A helical surface that mixes exposed hydrophobic side chains with lysines and glutamates poses a double problem: a binder must cover the nonpolar groups while leaving the charges either paired or in water. The target here, the BAG domain of mouse BAG family molecular chaperone regulator 4, presented such a surface to a ranked series of antibody Fv variants. No assay was performed, and all structures and effects on binding were predicted computationally.

Target sequence: SIKKIIHVLEKVQFLEQEVEEFVGKKTDKAYWLLEEMLTKELLELDSVETGGQDSVRQARKEAVCKIQAILEKLEKKG

Starting Fv: VH: QVQLVQSGAEVKKPGASVKVSCKAFGYTETFILIHWVRQAPGQGLEWVGWIVVAIGETNYAQKFQGRVTMTRDTSISTAYMELSRLRSDDTAVYYCAREDVLHPEEGIWGQGTMVTVSS VL: DIQMTQSPSSVSASVGDRVTIACRASESISDDLNWYQQRPGKAPQLLIYAADKLKSGVPSRFSGSGSGTDFTLTINSLQPEDFATYYCQQDRSLPVTFGGGTKLEIK

Co-folded model of the target and the binder:
Amino acid sequence: SIKKIIHVLEKVQFLEQEVEEFVGKKTDKAYWLLEEMLTKELLELDSVETGGQDSVRQARKEAVCKIQAILEKLEKKG
Amino acid sequence: QVQLVQSGAEVKKPGASVKVSCKAFGYTETFILIHWVRQAPGQGLEWVGWIVVAIGETNYAQKFQGRVTMTRDTSISTAYMELSRLRSDDTAVYYCAREDVLHPEEGIWGQGTMVTVSS
Amino acid sequence: DIQMTQSPSSVSASVGDRVTIACRASESISDDLNWYQQRPGKAPQLLIYAADKLKSGVPSRFSGSGSGTDFTLTINSLQPEDFATYYCQQDRSLPVTFGGGTKLEIK
Repeated sequence: SIKKIIHVLEKVQFLEQEVEEFVGKKTDKAYWLLEEMLTKELLELDSVETGGQDSVRQARKEAVCKIQAILEKLEKKG
Repeated sequence: QVQLVQSGAEVKKPGASVKVSCKAFGYTETFILIHWVRQAPGQGLEWVGWIVVAIGETNYAQKFQGRVTMTRDTSISTAYMELSRLRSDDTAVYYCAREDVLHPEEGIWGQGTMVTVSS
Repeated sequence: DIQMTQSPSSVSASVGDRVTIACRASESISDDLNWYQQRPGKAPQLLIYAADKLKSGVPSRFSGSGSGTDFTLTINSLQPEDFATYYCQQDRSLPVTFGGGTKLEIK
């Protein structure tokens, strides 16, 4: 479970960098693709079972919040 | 300057698997997609799927779900497509094509890999 | 899935002729349309992207137009090296889809 969250965060690190560098419009393929991939990572986190462990639950919550913040940044740039 | 070189032709029997490679030369790391597209003899182009090189994320045409796996090894700049449970109508030339999402004008294709499936 | 319909499926023309090839999408794809040229025995090569933008090195006799659902590729003065099959491809949504191709034969 923690390994799954770590793997998501590694992908998100790349996606965050691309969002920071994004210049364009919401109709651009780069915008659509970044949004799609970030959304897929949110769905992946939703599938993570915490097993009642607070550390896993907190890590998942922080990852979700990070992805949502990146999506909000992408939206404001578009 | 960027060049895609694919592995050689393959002859397979029905039920087998094939793994085709696509090596990129002389490119810089950015937001890269490697597409796989096939063309049966005398037929048009059919998209199989893509892989996002940096993160390994894939998307497959519904027709190939469950039979295709796309991977890459970034340390040797190589993408792979593996197609399982081959049947005669999988006979085709399989192309890889590189798309730089931020520079669509730079799209290039590999030379193709003939995969023949016969009993 | 967005279906791409090309017409005609084949055309015969003479050197110097003007040839047009049509491509229609089953729903709007804005200007997210690419054209490819495939010479016999060769891999496809990008010709036009974003409906009307020529890839570097493509001769100016090639032009693309259209937006939404209806697109055309025009070759204004057909040359012998233009003998090939031409494909349109939408770049708007997954799955990526191609037109059925138009084979251009030189008389």

Numbering is sequential along each chain; binder residues are marked VH or VL, and unmarked residues belong to the target. Initially, VH Phe31 lay against Phe14, Glu18, Leu33, Leu34 and Met37, with CDR-H2 alongside, while VH Glu99 and VL Asp91 formed salt bridges with Lys29. Each candidate was built from, and compared with, the best design so far, termed the baseline.

In the candidate combining VH V52L/L102S with VL K53N, predicted recognition of the target was about equal to that of the baseline, which was retained. VH Leu52 in CDR-H2 rested on Met37 as the valine had, suggesting room for a slightly longer aliphatic group. VH Ser102 gave up only marginal contact with Glu18 and Ala30, and VL position 53 engaged the target in neither form.

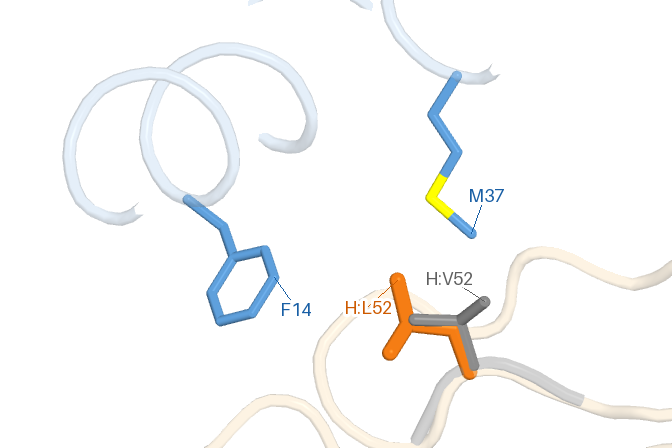
VH V52L near target Phe14 and Met37, with the old side chain in gray, the new one in orange and target residues in blue. Only one of the repeated predictions is pictured each time, with dashes for its possible hydrogen bonds; a bond that most other predictions lack is treated as absent in the text.

When VH V52I/E57Y/V101F was made, predicted binding fell sharply. In the baseline, VH Val52 met Met37, VH Glu57 paired with Lys11, and VH Val101 in CDR-H3 touched Ala30. The candidate could not be placed reliably on the target. A lost charge pair or crowding by the new rings might have been responsible, but no substitution could be singled out.

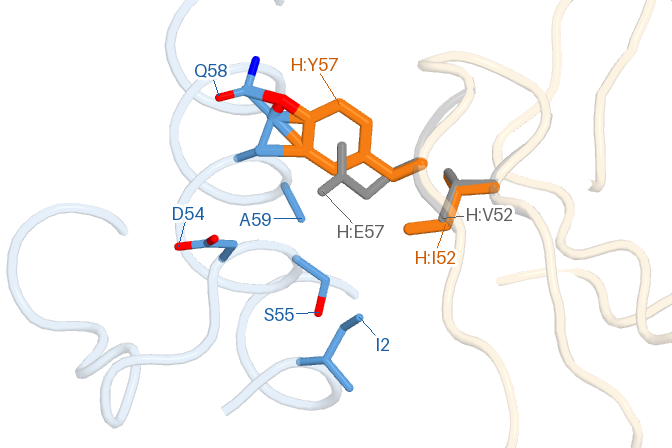
VH E57Y/V52I, with the previous binder overlaid on the new pose and target Ile2, Asp54, Ser55, Gln58 and Ala59 drawn.

The VH W50D candidate was predicted to associate far less readily than the baseline. VH Trp50 in CDR-H2 had lain against Lys29 and Leu33, and no dependable binding geometry emerged without it. Although aspartate could in principle pair with lysine, it probably could not replace the broad nonpolar face of the indole.

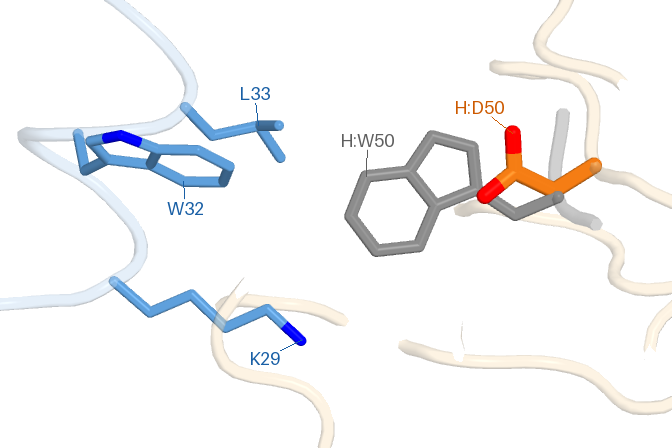
VH W50D with target Lys29, Trp32 and Leu33.

Grafting VH W50R/V52F and VL D91Q onto the baseline loosened its modelled grip. VH Arg50 exchanged the tryptophan's packing for a salt bridge to Glu36, and VH Phe52 reached Phe14 and Leu33 as well as Met37. However, VH Phe31 lost those same hydrophobic partners, as though the rings competed for one surface. VL Gln91, lacking the aspartate's charge, only grazed Lys29. Any of these changes could have contributed.

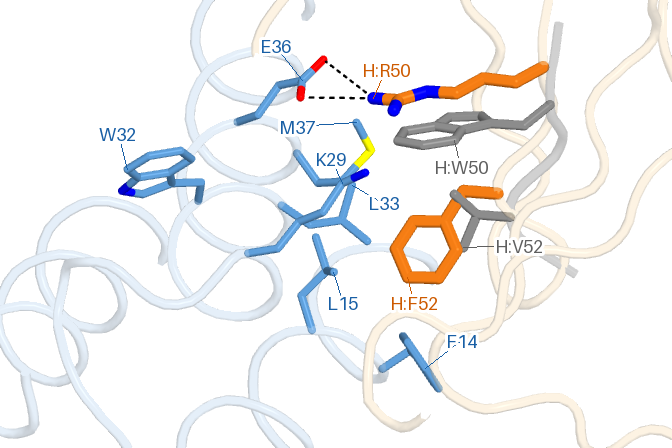
VH V52F/W50R among target Phe14, Lys29, Leu33, Glu36 and Met37.

With VL S30L/D32L/D91G, recognition was predicted to improve, and this candidate became the baseline. Previously unengaged CDR-L1 positions now met the target, VL Leu30 at the loop residue Thr27 and VL Leu32 at Lys29. In CDR-L3, VL Gly91 replaced the salt bridge to Lys29 with a backbone hydrogen bond. VH Val101 also gained Leu33, while VL Leu94 left Trp32. Because lysine has a long hydrocarbon stem, nonpolar cover plus a hydrogen bond may have suited it better than additional acids, although the substitutions were not assessed separately.

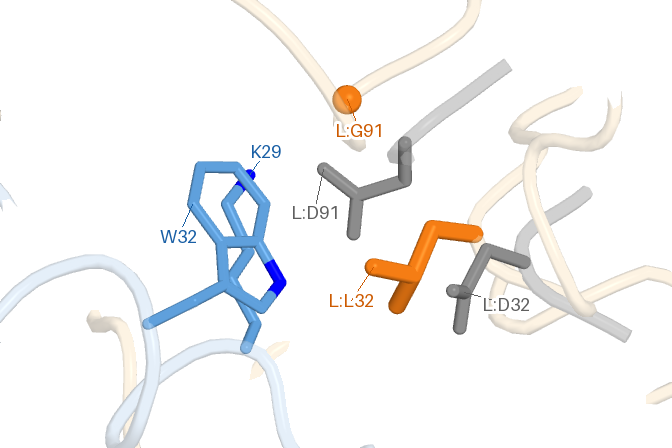
VL D91G/D32L beside target Lys29 and Trp32.

Next to this new baseline, the VH V52A candidate was predicted to bind far worse. The Fv adopted a different pose, in which VH Ala52 touched Trp32 instead of the valine's partner, Met37. A lone methyl group was apparently too small to support the original seating of CDR-H2.

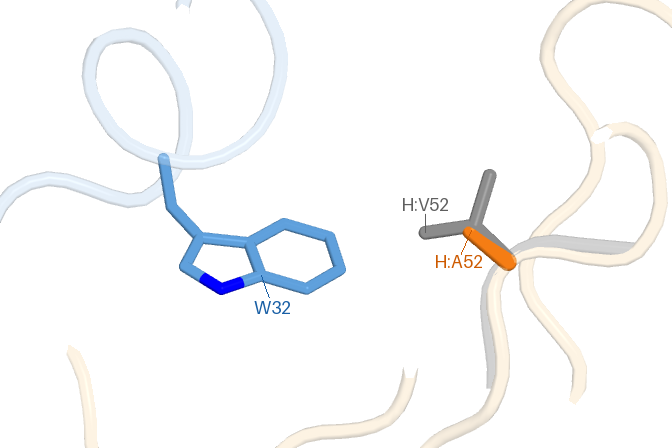
VH V52A and target Trp32, with the previous binder overlaid on the new pose.

In the VH A54F candidate, computed recognition roughly matched the baseline, so the alanine was kept. Both side chains contacted Phe14 from CDR-H2. VH Thr30 gained a hydrogen bond to Glu18 and VH Trp50 reached Trp32, but VH Phe31 lost Phe14, VH Ile55 lost Lys11 and VL Leu30 lost Thr27. The ring seemed to redistribute contacts without net benefit.

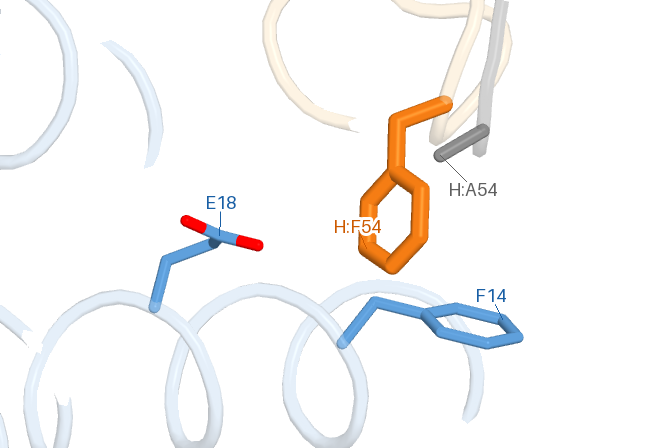
VH A54F beside target Phe14 and Glu18.

When VH E29W/V52W/L102W was introduced, predicted binding went down. VH Trp29, like the glutamate, made no lasting contact. VH Trp52 added Leu15 to its Met37 contact, and VH Trp102, replacing a loosely engaged leucine, hydrogen-bonded to Glu18 and lay against Phe22 and Ala30. Yet VH Phe31 lost Phe14 and Met37, and VH Ala54 lost Phe14. As with phenylalanine, an aromatic residue at VH position 52 may have disturbed the neighboring packing.

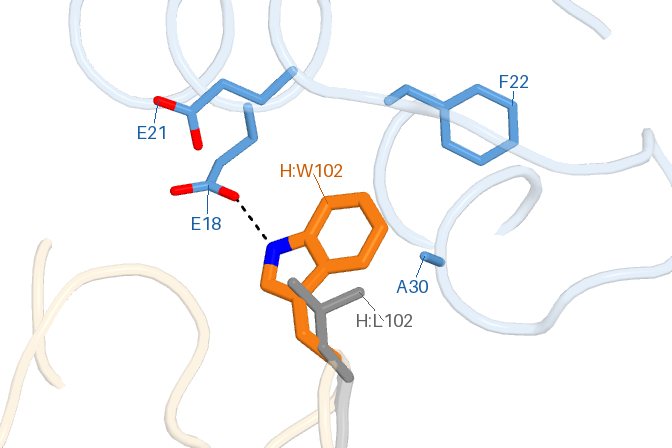
VH L102W with target Glu18, Glu21, Phe22 and Ala30.

The VH I55E candidate was expected to associate much less readily than the baseline. VH Ile55 in CDR-H2 had covered Lys11 and Phe14, whereas the glutamate variant had no trustworthy pose. The cost of desolvating a carboxylate beside Phe14 plausibly outweighed any attraction to the lysine.

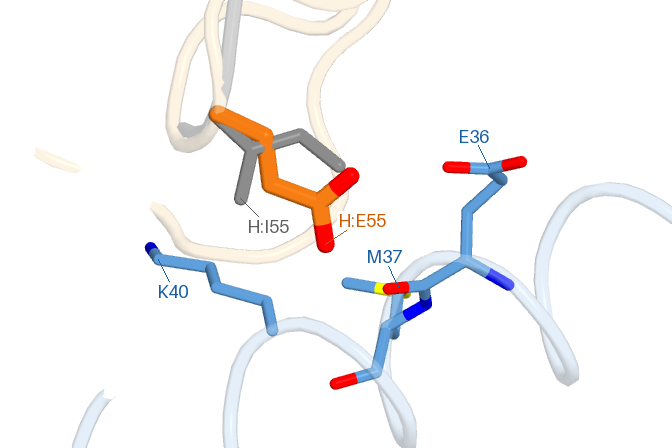
VH I55E, with the previous binder overlaid on the new pose and target Glu36, Met37 and Lys40 drawn.

Grafting VH I34M/D100N/L102N onto the baseline improved its predicted grip, and all three substitutions were carried forward. In CDR-H3, VH Asn102 formed a hydrogen bond to Glu18, where leucine had merely brushed Glu18 and Ala30. A compact amide is a natural partner for a carboxylate, which could explain the gain. VH positions 34 and 100 had no persistent target contact before or after, but indirect contributions could not be excluded.

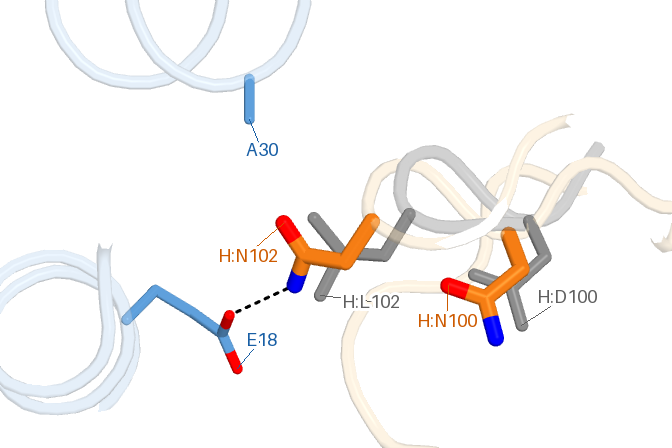
VH L102N/D100N with target Glu18 and Ala30.

With VH A54M/E57Q/T58W, recognition was predicted to continue essentially unaltered, and the baseline stood. VH Met54 kept the alanine's contact with Phe14. VH Glu57 had by now paired with both Lys11 and Lys40, while lying near the like-charged Glu41. Glutamine traded those interactions for hydrogen bonds to Glu41 and the Met37 backbone, plus packing against Met37 and Lys40. VH Trp58 turned a faint Lys40 contact into a backbone hydrogen bond, but VH Phe31 and VH Leu33 both lost target Leu33. Gains and losses appeared to cancel.

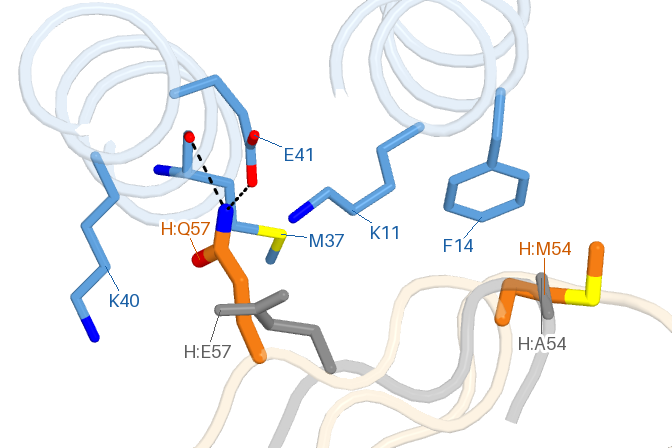
VH E57Q/A54M among target Lys11, Phe14, Met37, Lys40 and Glu41.

Compared with the baseline, the VL I29V candidate was predicted to bind about equally well and was not adopted. Neither side chain at this CDR-L1 position held onto the target. VH Val52 lost its Met37 contact and VH Glu57 its salt bridge to Lys11, and the contacts did not explain why these losses were tolerated.

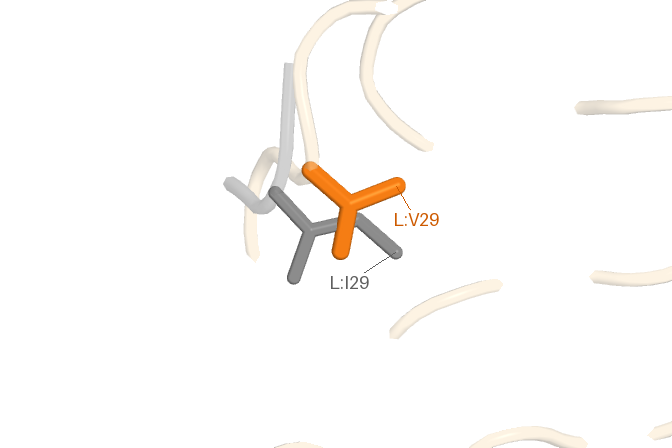
VL I29V, with no target residue near enough to be drawn.

In the VH F31E/A54Y/I55L candidate, predicted recognition was far poorer than in the baseline, and no credible pose was obtained. All three original residues had contacted Phe14. The likeliest cause lay in CDR-H1, where VH Glu31 would bring a charge to a hydrophobic patch bordered by Glu18. The tyrosine and leucine could also have contributed.

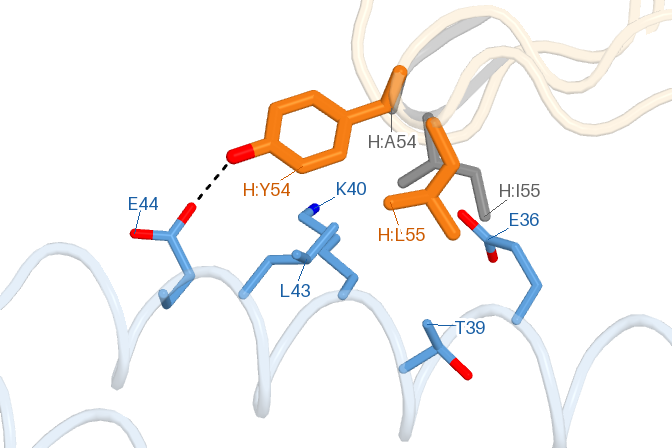
VH I55L/A54Y, with the previous binder overlaid on the new pose and target Glu36, Thr39, Lys40, Leu43 and Glu44 drawn.

When VH F31K/A54W/E57Y was made, computed binding dropped steeply. The pose shifted, and VH Lys31 formed a salt bridge to Glu18 in place of the phenylalanine's extensive packing. VH Trp54 engaged Glu18 rather than Phe14, while VH Tyr57 exchanged salt bridges for contact with Lys11, Leu15, Met37 and Glu41. VH Val52 and VH Ile55 lost their former partners. The new interactions seemingly could not compensate for the disrupted hydrophobic center.

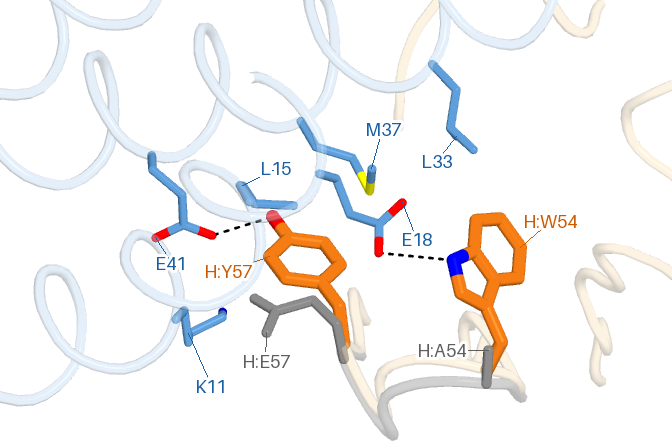
VH E57Y/A54W, with the previous binder overlaid on the new pose and target Lys11, Leu15, Glu18, Met37 and Glu41 drawn.

With VH T30G, recognition was predicted to improve slightly, and the substitution was kept. Threonine and glycine alike only skimmed Phe14 and Glu18, so contacts did not account for the difference. Glycine may have let the CDR-H1 backbone relax beside VH Phe31.

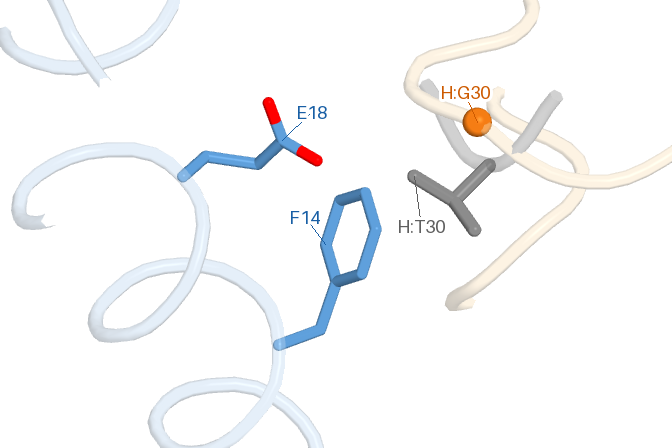
VH T30G near target Phe14 and Glu18.

The best design overall combined VH T30G/I34M/D100N/L102N with VL S30L/D32L/D91G. It was predicted to bind far better than the starting Fv, and its interface was modelled with confidence.

Final Fv: VH: QVQLVQSGAEVKKPGASVKVSCKAFGYTEGFILMHWVRQAPGQGLEWVGWIVVAIGETNYAQKFQGRVTMTRDTSISTAYMELSRLRSDDTAVYYCARENVNHPEEGIWGQGTMVTVSS VL: DIQMTQSPSSVSASVGDRVTIACRASESILDLLNWYQQRPGKAPQLLIYAADKLKSGVPSRFSGSGSGTDFTLTINSLQPEDFATYYCQQGRSLPVTFGGGTKLEIK

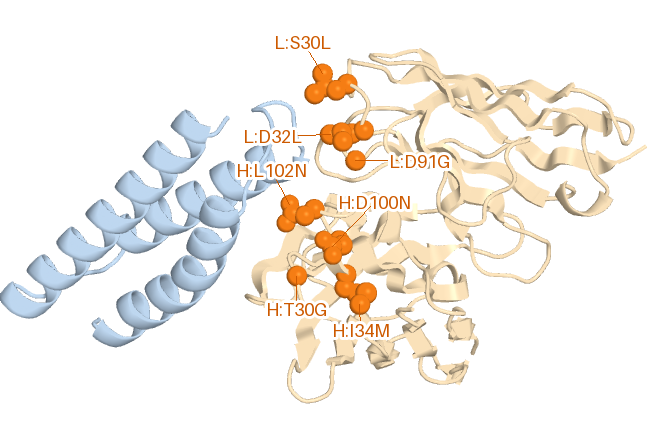
The whole final complex, with the target in pale blue, the binder in pale orange and side chains that differ from the start as orange spheres.

Taken together, the predictions favored nonpolar cover over Phe14, Leu33 and Met37, supplied by aromatic VH Phe31 and VH Trp50 and by medium-sized aliphatic residues at VH positions 52 and 55. Around that center, they favored a small hydrogen-bond donor at VH position 102 facing Glu18, a leucine at VL position 30 against Thr27, and an enclosure for Lys29 made of VH Glu99, VH Val101, VL Leu32 and the VL Gly91 backbone. These peripheral gains arose from grouped substitutions. VH position 54 accepted larger nonpolar residues without benefit, and VH position 57 accommodated glutamate or, in one combination, glutamine.

The clearest changes to avoid were aspartate at VH position 50, glutamate at 55 and alanine at 52, each highly unfavorable on its own. Charged residues at VH position 31, aromatic residues at 52 and tyrosine at 57 appeared only in poorer candidates, though always with other substitutions. In these predictions, new salt bridges did not make up for lost hydrophobic packing at the center of the site.